# Reshaping a nanobody against a phage protein

The target was a phage protein, or possibly one domain of it. The site lay almost entirely on helices and mixed hydrophobic, polar and charged side chains.

Target sequence: MTDYKQRFIEEYKQLKDRVQKLQRTLDRHHAGTLGFTPDCPIELLSKQLLTMIDYKNILEERAEIEHIELAH

Starting nanobody: QVQLQESGGGLVQAGGSLRLSCAASGRFSRTYQMGWYRQAPGKERELVATISSYGIADYADSVRGRFTIARDNAKNTVYLQMNSLNPEDTAVYYCNALLDDADAGLPEFYWGQGTQVTVSS

Structure prediction before any mutation:
């Protein structure tokens, strides 16, 4: 189903982008170069990052099973 | 006990190439992501590249097109092929992995001790 596959790919791309941004934020926080203090505890944001990476990996596994070609 | 071991660093002339390796050892059930960071003297540690368990790679803009990350799942090893090196690539390169140890269902980030890459002009 083309519409389903397009929505799947869009979800994956958005998740991948959000993973990269959160990881960059945490890297900068640990380096002391973030420029602000997040309202959430850093430990909670770290847990969120781990969860998002796990979700991304699940989508990659589903794509392999369903023969959905993820860009690149 | 999970450990990451980098190898392949050294001195190389500008324009040259170098290949880093990082092997994960110990008891673990799944690797979610592997990657490379680097830290030059007086600078913050920066992400260079990551690769997912399904082979999807991402790169920092500063290395895109010059560096290639790859993994060998059978050996639990990640590689960084670095081409067209310049002196600004001089840094300690650290391997990084997100994985579950065999005794827990809780993934954690693990780090190697680093390997020096020096690019001479």

All structures and binding effects described here came from computation rather than measurement. Residues are numbered sequentially along each chain, not by an antibody scheme. Every replacement was in the nanobody's binding loops (CDRs), and each mutant was built from and compared with the incumbent, the best design so far.

## Ser53 to Arg, Tyr54 to Ile

Arg and Ile replaced two CDR2 residues whose contacts were unknown, since the starting nanobody could not be placed reliably on the target. The change was computed to be favorable and was kept. Arg53 formed salt bridges with target Asp54 and Glu61 and lay against Asn57, while Ile54 rested on target Glu60 and Glu61. A positive charge probably helped anchor the loop on this acidic stretch.

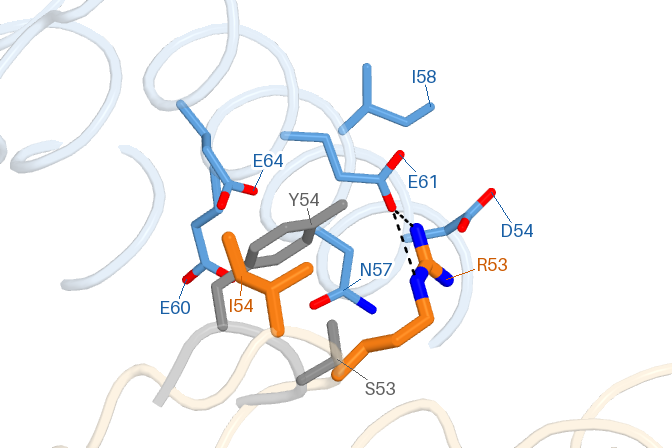
Ser53 to Arg and Tyr54 to Ile (old side chains gray, new orange) near target Asp54, Glu60 and Glu61 (blue). Each close-up shows one of several predicted models, with close polar atoms joined by dashes; a bond that most other predictions lack is treated as absent in the text.

## Arg53 to Tyr, Asp58 to Tyr

Tyrosines replaced Arg53, paired with the target's acids, and CDR2's Asp58, paired with target Lys16. The mutant was a far poorer predicted binder. It had no dependable placement, plausibly because neutral rings cannot form salt bridges.

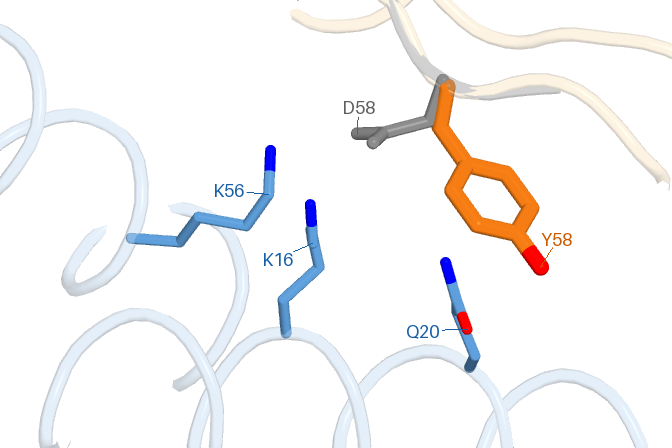
Asp58 to Tyr, overlaid on the earlier pose near target Lys16 and Gln20.

## Ser52 to Thr, Pro107 to Ala

Thr replaced CDR2's Ser52, which hydrogen-bonded to target Glu60, and Ala replaced CDR3's Pro107, which grazed target Leu50. Together they were predicted to be very harmful. No reliable complex emerged to explain why such modest changes cost so much.

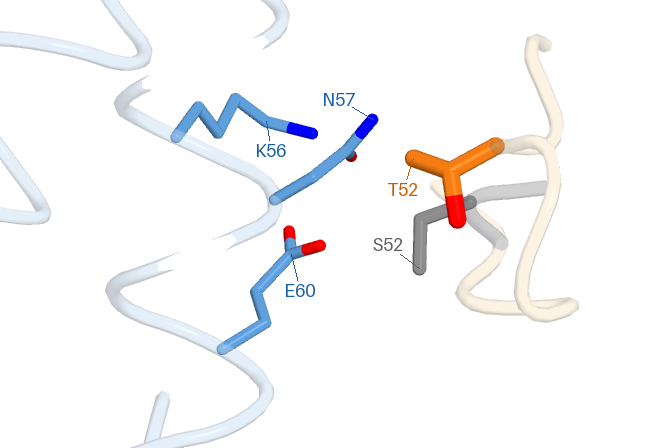
Ser52 to Thr near target Lys56, Asn57 and Glu60.

## Ser52 to His, Ile54 to His, Pro107 to Ile

Ser52 and Ile54, both touching target Glu60, became histidines, and Pro107, beside target Leu50, became Ile. By the score, this mutant was far inferior. Its position was uncertain, though the rings may have crowded CDR2.

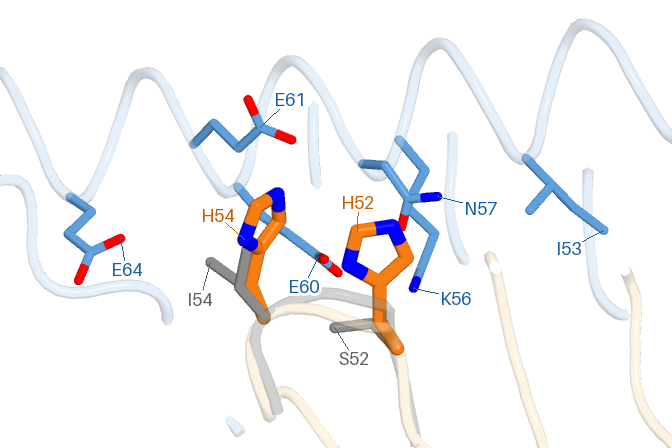
Ser52 to His and Ile54 to His, overlaid near target Glu60 and Glu61.

## Ser52 to Arg, Ile54 to Tyr

Arg took Ser52's place beside target Glu60, and Ile54, on target Glu60 and Glu61, reverted to Tyr. A much weaker binder was expected, and no convincing arrangement was found. Added bulk may have outweighed any attraction between Arg and the acids.

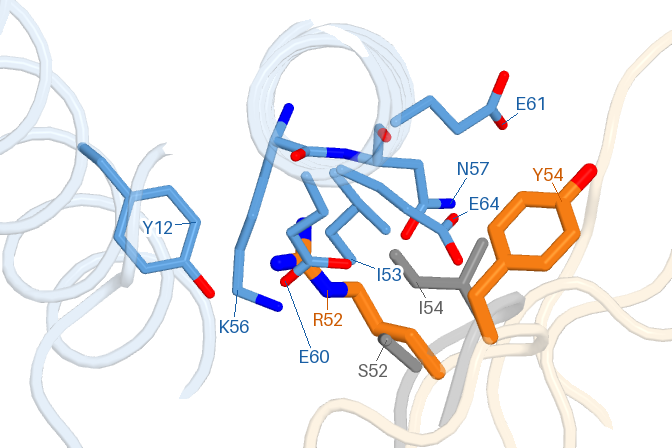
Ser52 to Arg and Ile54 to Tyr, overlaid near target Glu60, Glu61 and Glu64.

## Ser52 to Glu, Arg53 to Gln

Glu and Gln replaced the residues bonded to target Asp54, Glu60 and Glu61. The pair was computed to be strongly unfavorable, leaving the complex undefined. Removing a positive charge and adding a negative one probably made the loop repel this surface.

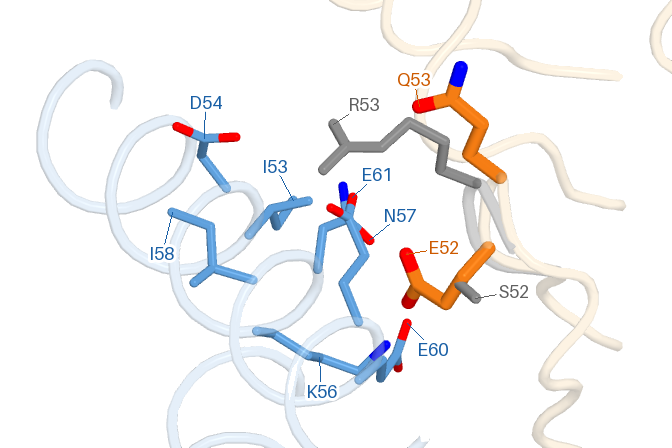
Ser52 to Glu and Arg53 to Gln, overlaid near target Asp54, Glu60 and Glu61.

## Ile56 to Val, Ala57 to Pro

In CDR2, Val replaced Ile56, which leaned on target Glu60, and Pro replaced Ala57, which had no lasting contact. This better predicted binder became the incumbent. Val56 still met target Glu60, and new hydrogen bonds joined the Arg53 backbone to target Asn57 and Asp58 to target Gln20. Proline restricts backbone motion and may have steadied the loop, although neither replacement was tested alone.

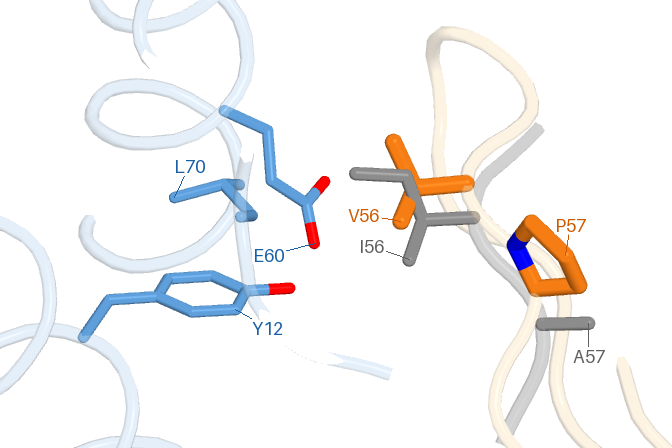
Ile56 to Val and Ala57 to Pro near target Tyr12, Glu60 and Leu70.

## Ile54 to Leu, Leu98 to Phe, Phe109 to Leu

CDR3's Leu98, on target Leu50 and Ile53, traded side chains with Phe109, which covered those residues and Leu49. Ile54, on the target glutamates, became Leu. The result was inferior by the score.

Leu54 kept the same partners, Phe98 added target Leu49, and binder Gln33 and Pro107 gained packing. However, Leu109 only brushed target Gln23, and the Arg53 backbone bond disappeared. Those losses apparently outweighed the gains.

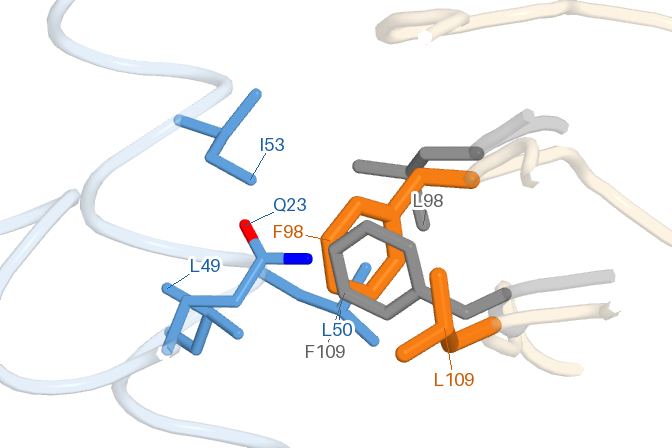
Leu98 to Phe and Phe109 to Leu near target Gln23, Leu49, Leu50 and Ile53.

## Tyr32 to Phe, Ser52 to Phe, Arg53 to Pro

Phe replaced CDR1's Tyr32, which lay against target Asp54 and made a backbone hydrogen bond to Asn57. The acid-binding Ser52 and Arg53 became Phe and Pro. The combination was predicted to be severely harmful. The mutant could not be positioned with confidence, perhaps because neither new CDR2 side chain could bond to a carboxylate.

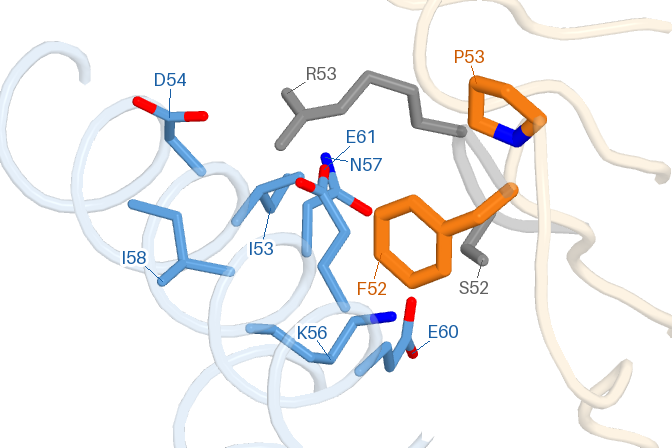
Ser52 to Phe and Arg53 to Pro, overlaid near target Asp54, Glu60 and Glu61.

## Ser52 to Arg, Val56 to Glu

Arg and Glu replaced two neighbors of target Glu60. This mutant was expected to be a far weaker binder and lacked a settled pose. Crowding by Arg52 and charge repulsion from Glu56 were both plausible causes.

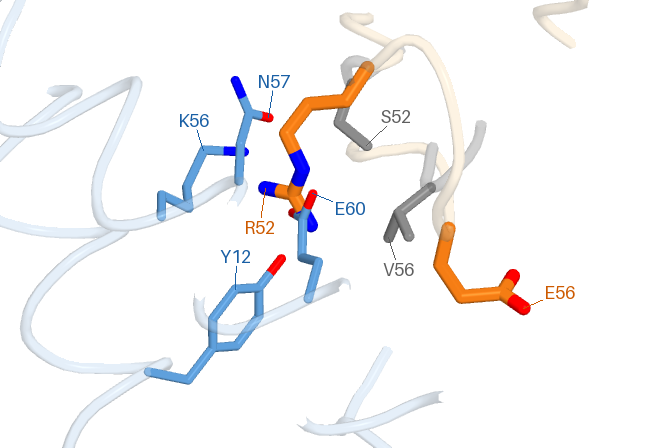
Ser52 to Arg and Val56 to Glu, overlaid near target Lys56 and Glu60.

## Leu98 to Trp, Asp100 to Arg, Phe109 to Gln

Trp and Gln replaced Leu98 and Phe109 on the target's hydrophobic patch, while Arg replaced Asp100, which had no regular partner. The set was predicted to be helpful and was carried forward.

Trp98 covered target Leu49, Leu50 and Ile53, and both it and Gln109 hydrogen-bonded to target Gln23. Binder Tyr32 and Pro107 settled against target Leu50, while Arg100 stayed unengaged. Tryptophan's broad ring and NH donor probably suited a greasy patch with a polar rim, though its contribution was not isolated.

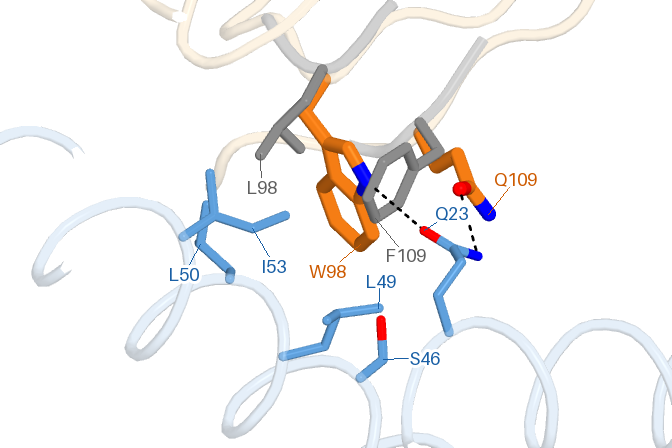
Leu98 to Trp and Phe109 to Gln near target Gln23, Leu49, Leu50 and Ile53.

## Tyr32 to Asp, Ser52 to Thr

Asp replaced Tyr32, now touching target Leu50, Asp54 and Asn57, and Thr replaced Ser52 at target Glu60. The outcome was computed to be highly unfavorable, with no trustworthy pose. Asp32 may have been repelled by target Asp54.

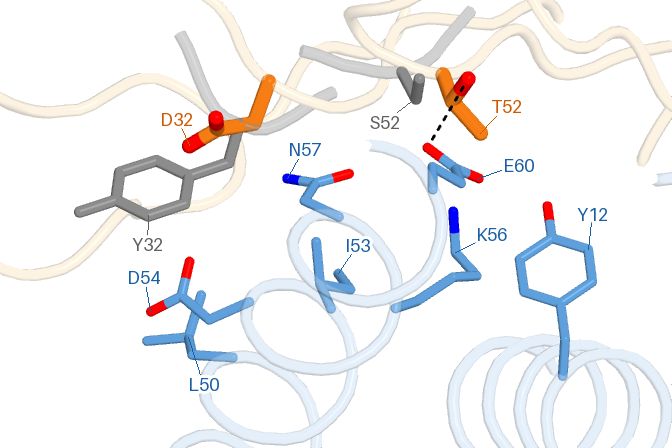
Tyr32 to Asp and Ser52 to Thr near target Leu50, Asp54 and Glu60.

## Tyr32 to Ser, Ser52 to Thr

The same residues, with the same partners, became Ser and Thr. This was a poorer predicted binder than the incumbent. Ser32 hydrogen-bonded to target Asp54, Thr52 held target Glu60, and framework Tyr37 gained bonds to target Gln23 and Asp27. But the tyrosine's packing at position 32 vanished, Leu47 left target Gln20, and Arg53 lost its bonds to target Asp54 and Asn57.

The previous mutant differed only at position 32 and fared worse, supporting the idea that negative charge was costly there.

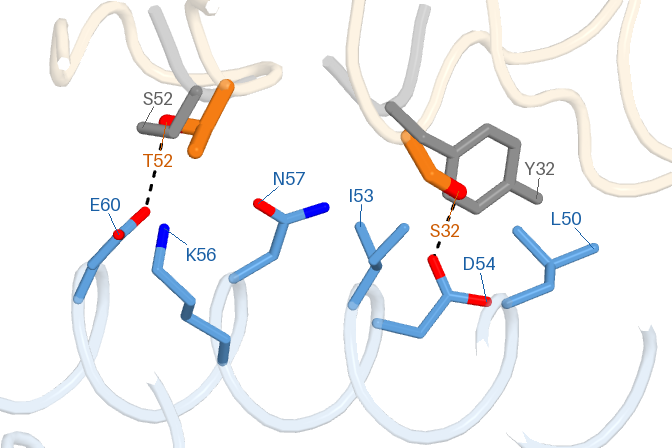
Tyr32 to Ser and Ser52 to Thr near target Asp54, Asn57 and Glu60.

## Tyr32 to Arg, Arg53 to Met, Trp98 to Tyr

Arg and Met replaced Tyr32 and Arg53, both touching target Asp54, and Tyr replaced Trp98 on the hydrophobic patch. A weaker binder was expected. Arg32 paired with target Asp54 and framework Glu44 with target Arg24, but Met53 scarcely reached target Glu61. Tyr98 missed target Gln23 and Leu49, and Leu47 left target Gln20. The new salt bridges seemingly could not compensate.

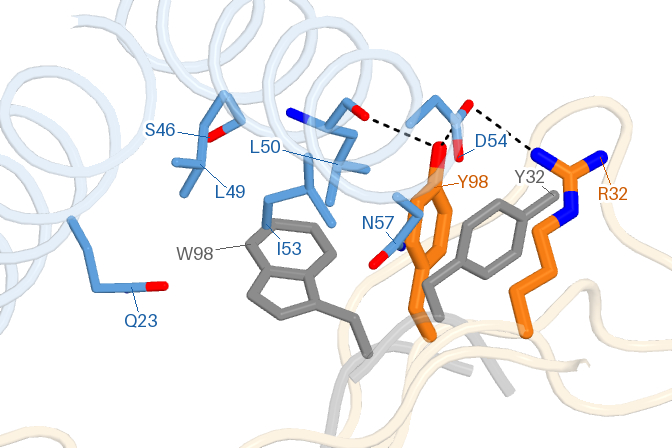
Trp98 to Tyr and Tyr32 to Arg near target Gln23, Leu50 and Asp54.

## Ser52 to Arg, Val56 to Thr

Ser52 and Val56, both against target Glu60, became Arg and Thr. The mutant was far inferior by the score. Like the others carrying Arg52, it had no reliable placement, suggesting too little room for a long side chain.

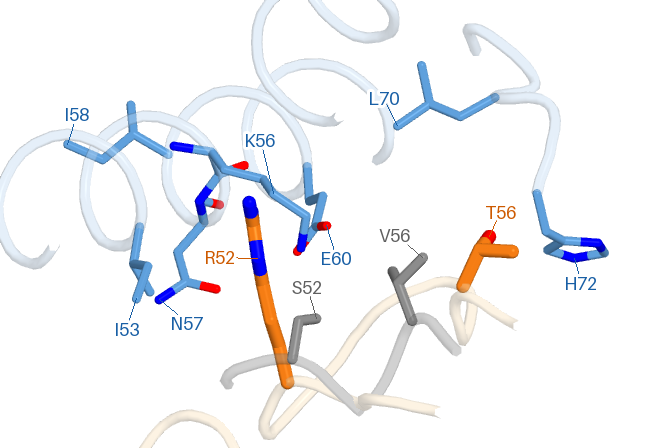
Ser52 to Arg and Val56 to Thr, overlaid near target Asn57 and Glu60.

## Pro57 to Lys, Leu106 to Ala

Lys replaced Pro57, which skimmed target His72, and Ala replaced CDR3's Leu106, which had no persistent contact. These replacements were predicted to be very harmful. Neither new residue engaged the target, yet Leu47 left target Gln20, and hydrogen bonds from the Arg53 backbone and Trp98 were lost. Altered loop shape was a possible cause.

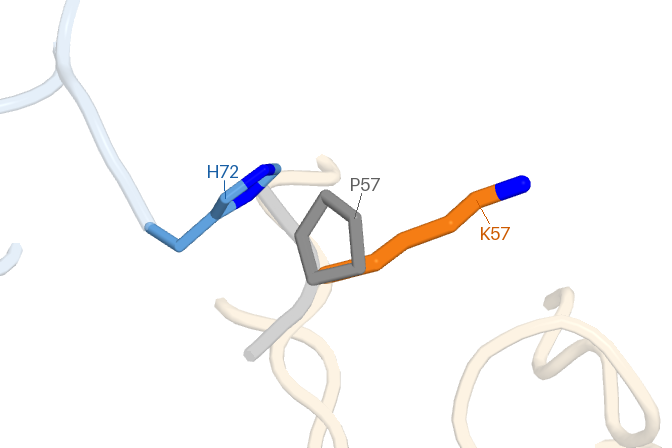
Pro57 to Lys near target His72.

## Thr31 to Ile, Pro107 to Asp

Ile replaced CDR1's Thr31, which lacked a steady partner, and Asp replaced Pro107 on target Leu50. Superior by the score, this mutant became the incumbent. Ile31 remained unengaged, Asp107 still met target Leu50, and Gln33 gained packing on target Ile53. The benefit may have been indirect, as these contacts explained little.

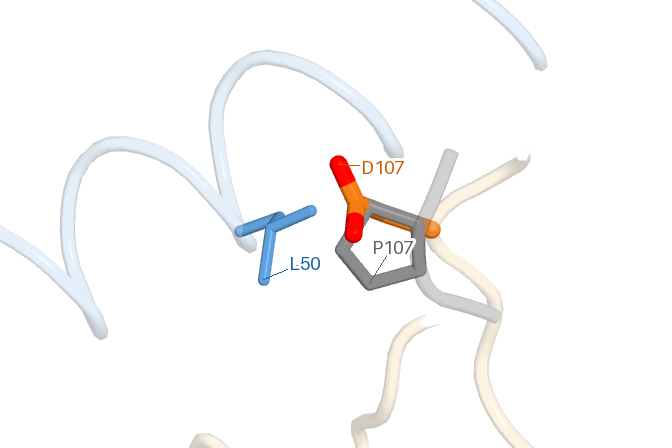
Pro107 to Asp near target Leu50.

## Phe28 to Ile, Ala104 to Leu, Leu106 to Phe

Ile entered CDR1, and Leu and Phe entered CDR3, all at positions without stable target contacts. The changes were computed to be strongly unfavorable. The new residues made none either, so contacts did not explain the loss.

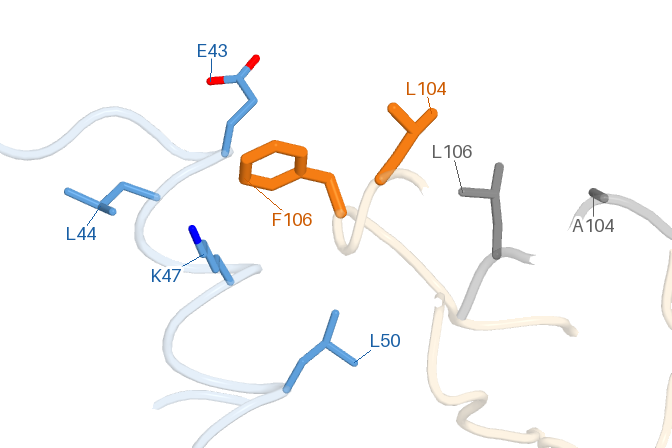
Ala104 to Leu and Leu106 to Phe near target Leu44 and Lys47, with the old binder overlaid on the new pose.

## Trp98 to Tyr, Asp107 to Pro, Gln109 to Leu

Tyr and Leu replaced Trp98 and Gln109, both hydrogen-bonded to target Gln23, and Asp107, on target Leu50, reverted to Pro. This was a much poorer predicted binder, with no credible pose. Losing those bonds and the broad tryptophan ring probably contributed.

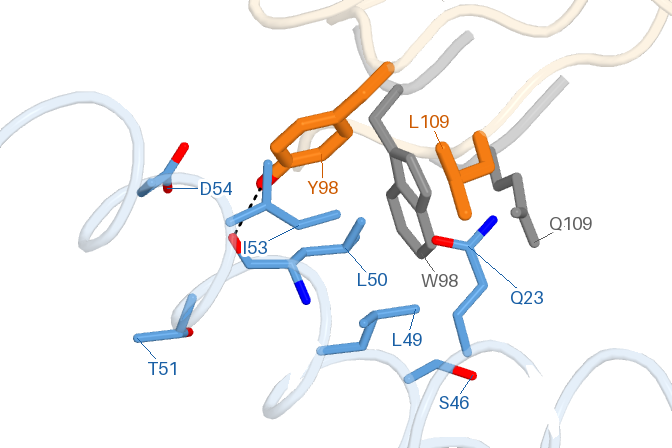
Trp98 to Tyr and Gln109 to Leu near target Gln23, Leu49 and Leu50.

## The final design and what the target wants

The best design was the incumbent established by Thr31 to Ile and Pro107 to Asp. It also carried Arg53, Ile54, Val56, Pro57, Trp98, Arg100 and Gln109. It was a far better predicted binder than the start, with a confidently modelled interface.

Final sequence: QVQLQESGGGLVQAGGSLRLSCAASGRFSRIYQMGWYRQAPGKERELVATISRIGVPDYADSVRGRFTIARDNAKNTVYLQMNSLNPEDTAVYYCNAWLRDADAGLDEQYWGQGTQVTVSS

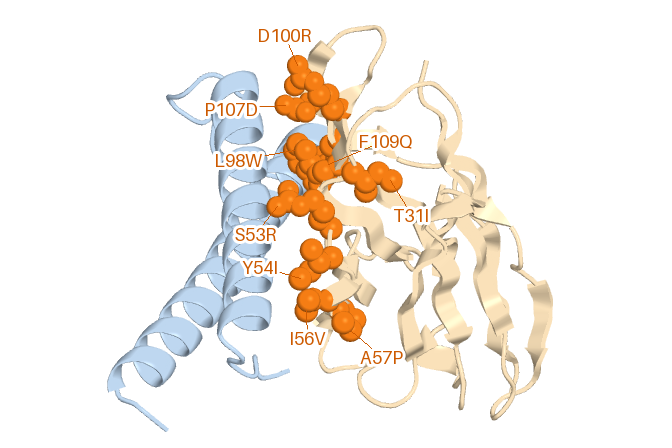
The final complex, with the target pale blue, the binder pale orange and replaced side chains as orange spheres.

Against target Asp54, Glu60 and Glu61, the predictions favored a CDR2 with positive Arg53, small hydrogen-bonding Ser52, and aliphatic Ile54 and Val56. Pro57 possibly supported that loop, and acidic Asp58 complemented target Lys16 and Gln20.

Over target Leu49, Leu50 and Ile53, they favored the large aromatic Trp98, flanked by Tyr32, Gln33 and Asp107, with Trp98 and polar Gln109 bonding to target Gln23. Framework Tyr37, Glu44 and Leu47 extended the interface to target Gln23, Arg28 and Gln20, respectively.

The predictions disfavored mutants with bulk or charge at binder position 52, an acid at 32 or 56, or the loss of Tyr32, Arg53, Pro57 or Trp98. Even loop positions without target contacts could be costly to change. Because replacements always came in groups, these preferences apply more firmly to combinations than to single residues.